The nanobody sits on a patch of the target made mostly of helix and flanked by loops. Two exposed leucines form a greasy centre, with acidic side chains at one end and arginines at the other. One neighbouring loop offers an aromatic ring and a proline; another, rich in alanine, runs along the far side. The target is LivF, the ATP-binding protein of a high-affinity branched-chain amino acid transporter.

Target sequence: MSTLLETHALTGGYGDFQALFGVDLKVDEGEIVALIGANGAGKSTLLKTVTGLLPAQKEQVTWRGEPIGGMAAERIVGLGLALVPEGRRLFPSLSVEENLLLGAQATRRRSRHTGMHAGAGAGAGAGAGAGAASTRQKPGKWNLASVFKLFPILEERRHQPSTSLSGGQQQMVAIGRALMSNPSLLMCDELSLGLAPIVVREIYAALPAIVEDGMSVLIVEQDVQLARRVSQRFYCLQEGHVSLSGASADASDADIANAYFGVAA

Starting nanobody: QVQLQESGGGLVQAGGSLRLSCKASGIIFSSYFMTWYRQAPGKERELVALISTSSNTYTVDSVKGRFTISRDNVQNTVYLEMNNLKPEDTAVYYCNADNPIEFEEYWGQGTQVTVSS

Every structure and every outcome described here is computed by a structure prediction model; nothing has been measured in an assay. Nanobody residues are numbered sequentially along the chain shown.

In the starting model, binder Phe33 (CDR1) covers target Leu101 and Leu102 and touches Glu98. From CDR2, binder Ser52 and Asn56 hydrogen-bond to target Glu98, while binder Tyr58 lies against target Phe91. From CDR3, binder Asp98 and Glu105 pair with target Arg108, and Glu105 also reaches Arg112. This is the first running best.

### Design 1: Y106W

After Y106W, the predicted affinity for the target is about the same. Binder Tyr106, late in CDR3, makes only light contact with target Ala132 and its neighbours; Trp106 rests on target His113 instead. One aromatic ring replaces another at the edge of the interface, which may be why little changes. The starting sequence remains the running best.

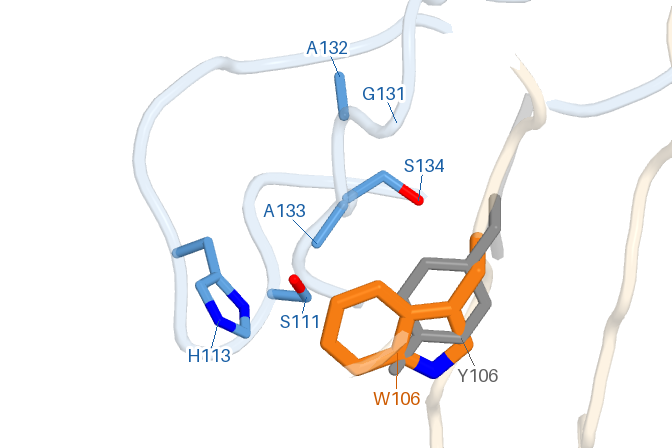
Close-up of Y106W, with the old side chain in gray, the new one in orange and target residues in blue, including His113, Ala132 and Ser134. These views use one predicted model apiece and draw its polar contacts as dashes; the text goes by what most predictions agree on, which may be fewer bonds.

### Design 2: I101R/F103L

Once I101R/F103L is in the sequence, predicted affinity is higher. Both substitutions are in CDR3. Binder Ile101 packed on target Leu101, whereas Arg101 forms a salt bridge with target Glu97. Binder Phe103 leaned on target Pro139, and the smaller Leu103 moves to Gln137. The new pairing of opposite charges plausibly helps, but the two changes arrive together and cannot be credited separately. Both are carried forward.

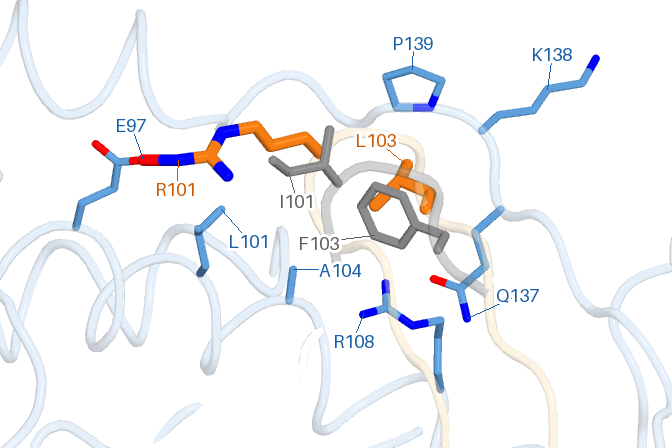
Close-up of I101R and F103L with target Glu97, Leu101, Gln137 and Pro139.

### Design 3: Y58S/L103I

The pair Y58S/L103I is predicted to hurt binding. In CDR2, binder Tyr58 packs on target Phe91, and Ser58 still touches it, though with a small polar side chain in place of a ring. In CDR3, binder Leu103 gives up its packing on target Gln137, leaving Ile103 with slight contact to Arg108. The whole pose also shifts. Lost aromatic surface at position 58 may contribute, but the design does not separate the two effects. Neither substitution is kept.

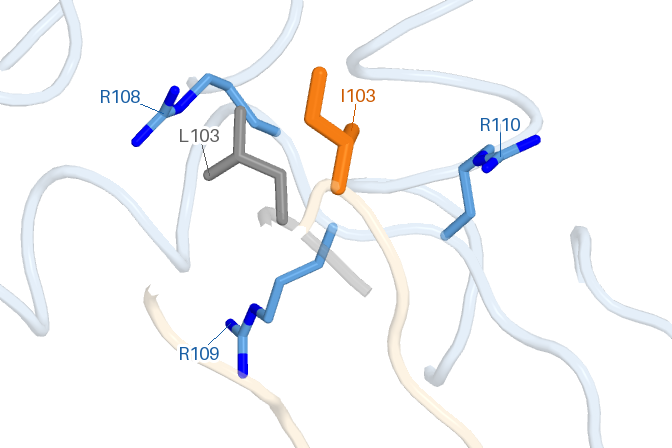
Close-up of L103I, with the old binder laid onto the new pose, beside target Arg108, Arg109 and Arg110.

### Design 4: F33M

Relative to the running best, F33M greatly weakens the predicted association with the target. Binder Phe33 packs on target Glu98, Leu101 and Leu102, at the greasy centre of the patch. With Met33, the model no longer places the nanobody with confidence, so there are no new contacts to interpret. Methionine is also nonpolar but lacks a ring, so the flat aromatic face may be what matters. Phe33 stays.

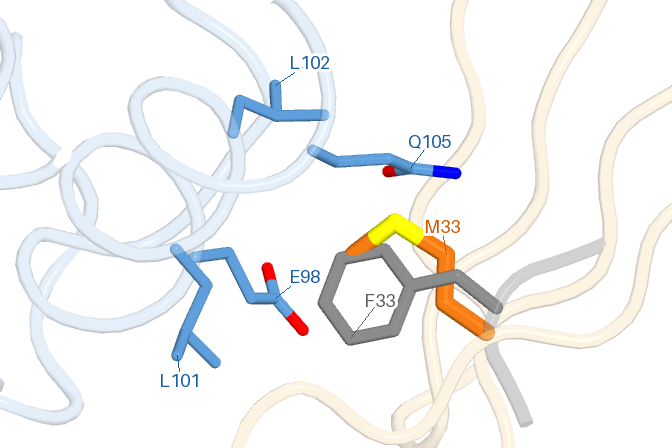
Close-up of F33M with target Glu98, Leu101, Leu102 and Gln105.

### Design 5: R101G

After R101G, the predicted affinity for the target is lower. Binder Arg101 forms the salt bridge with target Glu97 that appeared in the second design. Gly101 has no side chain with which to replace it and keeps no steady contact, and the pose shifts. Losing both the charge and the bulk is a reasonable explanation. Arg101 is retained.

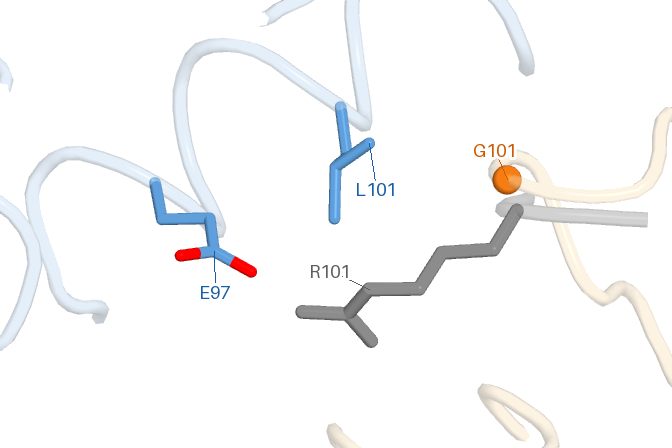
Close-up of R101G with target Glu97 and Leu101.

### Design 6: L50I

Once L50I is in the sequence, predicted affinity is higher. Binder Leu50, in CDR2, packs on target Leu94 and Leu102; Ile50 packs on Phe91 instead, as the pose shifts. The two side chains are equally greasy and differ only in shape. The listed contacts do not explain the gain, since one greasy contact simply replaces others. Ile50 joins Arg101 and Leu103 in the running best.

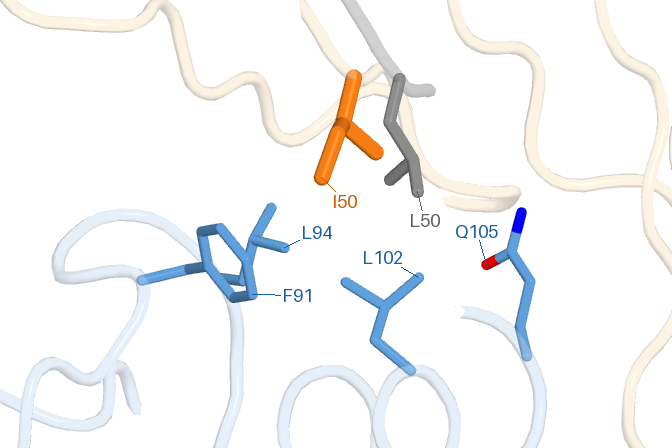
Close-up of L50I with target Phe91, Leu94, Leu102 and Gln105.

### Design 7: F33Y/E102L

The combination F33Y/E102L is predicted to hurt binding badly. Binder Phe33 still covers target Glu98, Leu101 and Leu102 in the running best, while binder Glu102, in CDR3, has no lasting contact with the target. With both replaced, the prediction fails to settle on a dependable arrangement. Tyr33 keeps the ring but adds a polar hydroxyl over a greasy surface, a possible cost. Leu102 could equally be responsible, so the blame stays shared. Both substitutions are dropped.

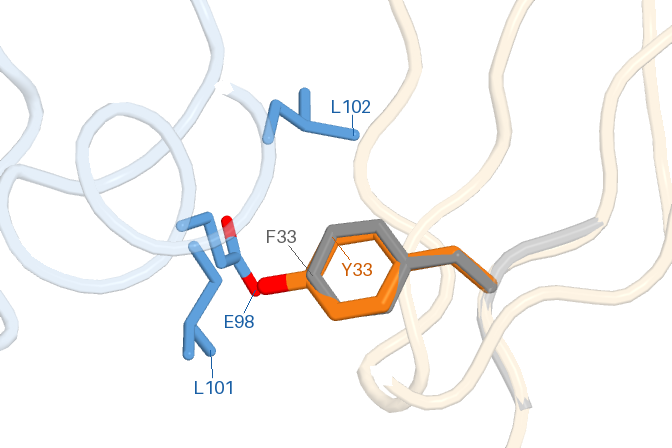
Close-up of F33Y, with the variant laid onto the earlier design's pose, beside target Glu98, Leu101 and Leu102.

### Design 8: N56Y

Relative to the running best, N56Y greatly weakens the predicted association with the target. Binder Asn56, in CDR2, hydrogen-bonds to target Glu98. Once it becomes Tyr56, the modelled complex loses its reliable placement. Tyrosine can also form hydrogen bonds, so polarity alone is a poor explanation; its much larger size may be the difficulty. Asn56 is kept.

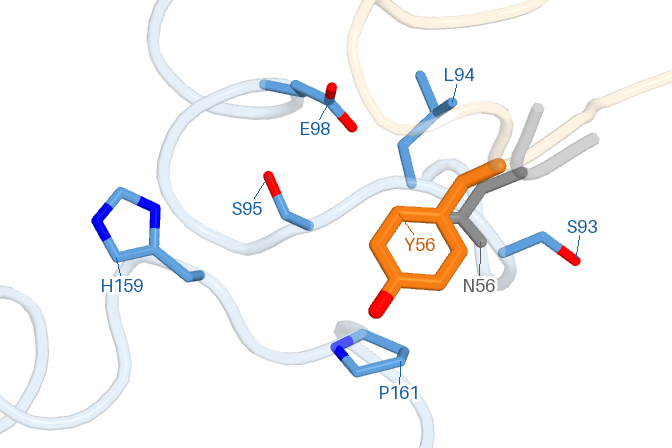
Close-up of N56Y with target Ser93, Leu94, Glu98 and Pro161.

### Design 9: L103F

After L103F, the predicted affinity for the target is about the same. In the current pose, binder Leu103 only grazes target Arg108, Ser134 and Thr135. Phe103 packs more fully on Arg108 and Pro139, yet this extra contact brings no predicted gain, and the contacts do not show why. Leu103 remains in the running best.

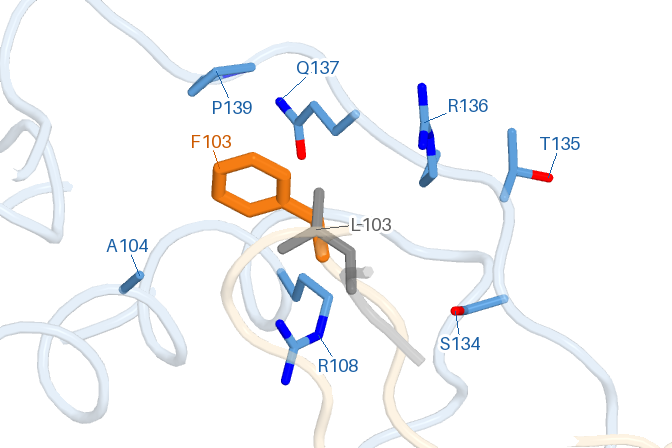
Close-up of L103F with target Arg108, Ser134, Thr135 and Pro139.

### Design 10: S52R

Once S52R is in the sequence, predicted affinity is far lower. Binder Ser52, in CDR2, packs on target Glu98 and hydrogen-bonds to it. Arg52 carries a charge that should suit a glutamate, but no trustworthy pose emerges. The long side chain may simply be too large for a place that serine fills. Ser52 stays.

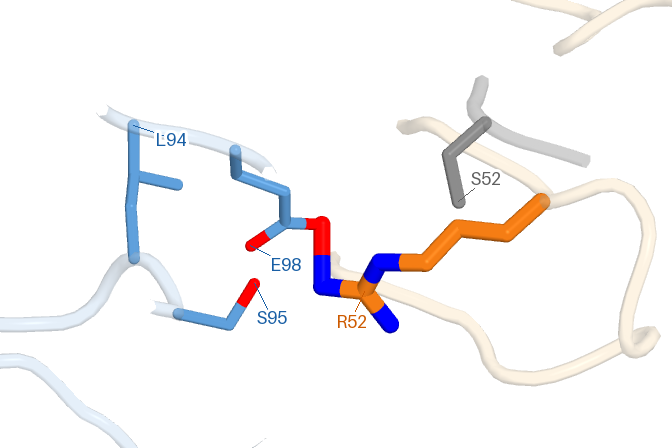
Close-up of S52R with target Leu94, Ser95 and Glu98.

### Design 11: S54Y/E104F

The pair S54Y/E104F is predicted to hurt binding severely. Binder Ser54, in CDR2, lightly touches target Glu98, and binder Glu104, in CDR3, lightly touches target Ser134. With an aromatic residue at both positions, the model cannot dock the nanobody convincingly. Two bulky rings replace smaller or charged side chains, which may crowd the interface, but nothing shows which one does the harm. Both are discarded.

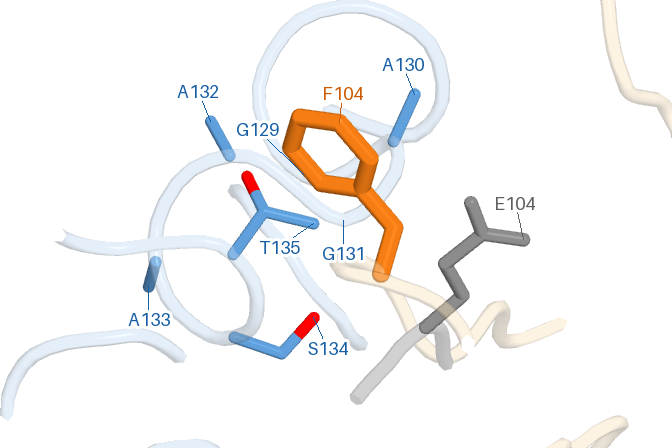
Close-up of E104F, with the variant laid onto the earlier design's pose, beside target Ala130, Gly131, Ala132 and Ser134.

### Design 12: S52D

Relative to the running best, S52D greatly weakens the predicted association with the target. Binder Ser52 again starts with its hydrogen bond to target Glu98. Asp52 is not much larger than serine, but it places a negative charge near another one, and repulsion is the likely problem. The prediction again yields no placement worth trusting. Ser52 is retained.

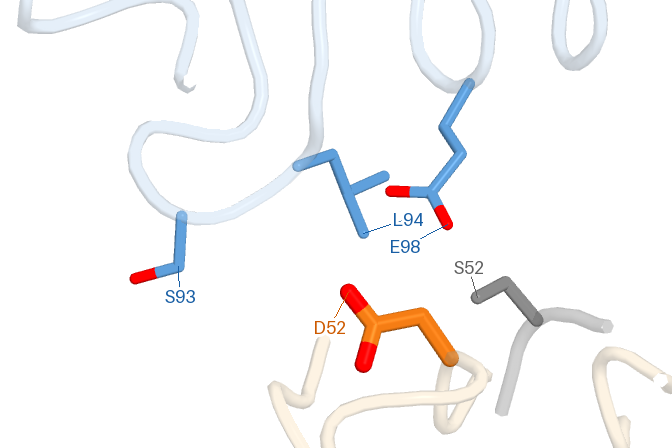
Close-up of S52D with target Ser93, Leu94 and Glu98.

### Design 13: S31K/R101I

After S31K/R101I, the predicted affinity for the target is about the same. Binder Ser31, in CDR1, has no steady contact, and neither does Lys31. Binder Arg101 pairs with target Glu97 and packs on Leu101, but also sits near the like-charged Arg158. Ile101 gives up the salt bridge and only skims Leu101, while binder Tyr106 gains packing on target Ala132. Relief from the nearby arginine may offset part of the loss, though the paired changes leave this open. The running best is unchanged.

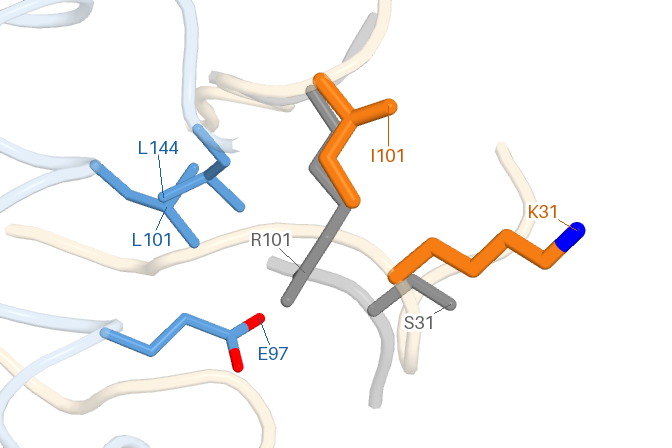
Close-up of S31K and R101I with target Glu97, Leu101 and Leu144.

### Design 14: Y106R

Once Y106R is in the sequence, predicted affinity is essentially unchanged. Binder Tyr106 packs on target Ala130; Arg106 finds no lasting partner, and the pose shifts. The tyrosine's contact with a small alanine is probably worth little, in line with the earlier tryptophan result. Tyr106 stays.

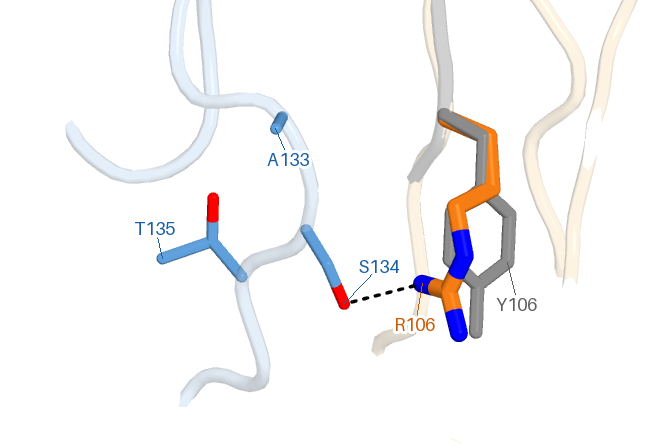
Close-up of Y106R, with the old binder laid onto the new pose, beside target Ala133, Ser134 and Thr135.

### Design 15: E105Q

The substitution E105Q seems not to matter for predicted binding. In this pose, binder Glu105 makes only faint contact with target Gln105, Arg109 and Ser134. Gln105 on the binder loses the negative charge but packs on target Arg108 as the pose shifts. That new packing may compensate for the missing charge. Binder Glu105 is kept.

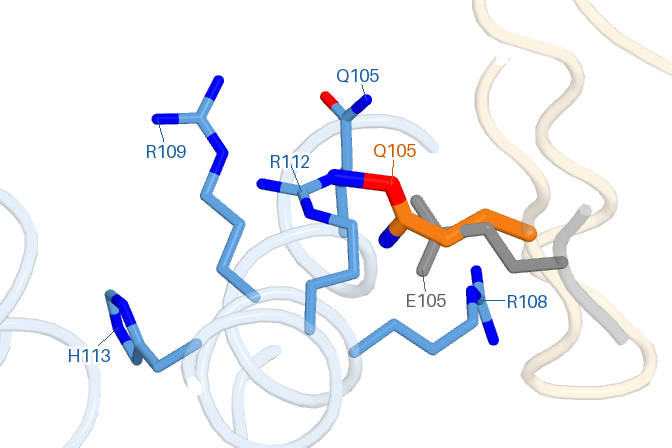
Close-up of E105Q with target Gln105, Arg108, Arg109 and Arg112.

### Design 16: P100L

Relative to the running best, P100L strengthens the predicted association with the target. Binder Pro100, in CDR3, packs on target Leu101 alone. Leu100 covers Leu101, Leu102 and Gln105, although binder Asp98 loses its packing on Gln105 as the pose shifts. Wider greasy cover over the two leucines is the likely benefit. Leu100 is adopted.

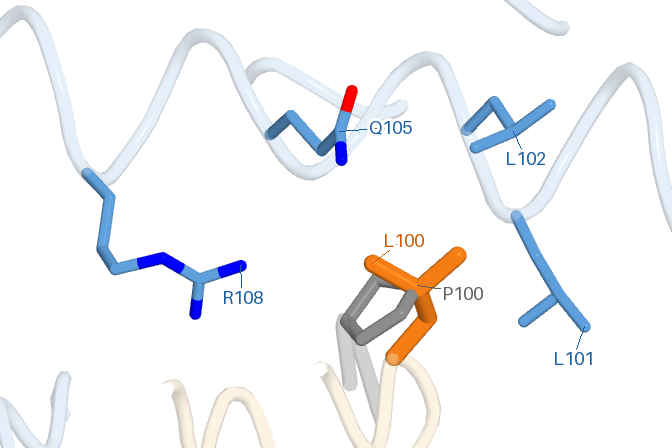
Close-up of P100L with target Leu101, Leu102, Gln105 and Arg108.

### The overall best

The last design is the overall best, predicted to be far better than the start, with moderate confidence in its interface. It carries L50I, P100L, I101R and F103L.

Final nanobody: QVQLQESGGGLVQAGGSLRLSCKASGIIFSSYFMTWYRQAPGKERELVAIISTSSNTYTVDSVKGRFTISRDNVQNTVYLEMNNLKPEDTAVYYCNADNLRELEEYWGQGTQVTVSS

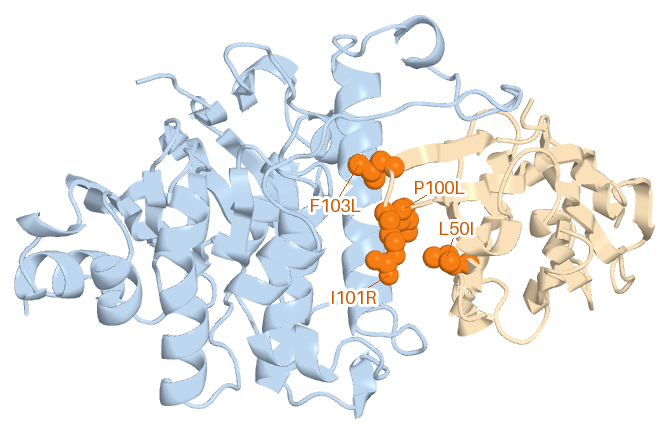
The whole final complex, with the target in pale blue, the binder in pale orange and the side chains that differ from the start as orange spheres.

### What this target wants from a binder

The predictions favor a greasy centre with polar and charged contacts around it. Over target Leu101 and Leu102, they favor phenylalanine at binder position 33 and leucine at 100. Methionine at 33 fails outright; tyrosine there fails too, but only alongside another change. At position 50, isoleucine is preferred to leucine, for reasons the contacts leave unclear.

Near target Glu98, small neutral side chains do best: serine at 52 and asparagine at 56. Avoid arginine or aspartate at 52 and tyrosine at 56. Keeping Tyr58 against target Phe91 is sensible, though its replacement was tested only in combination.

At position 101, arginine can pair with target Glu97 and glycine is a poor choice, but isoleucine alongside S31K costs little, so the salt bridge is not clearly essential. Leucine at 103 serves well, and phenylalanine does about equally well. Position 106 tolerates tryptophan or arginine, and 105 tolerates glutamine, so these offer room for change. Aromatic residues at 54 and 104 together are best avoided, with the culprit unresolved.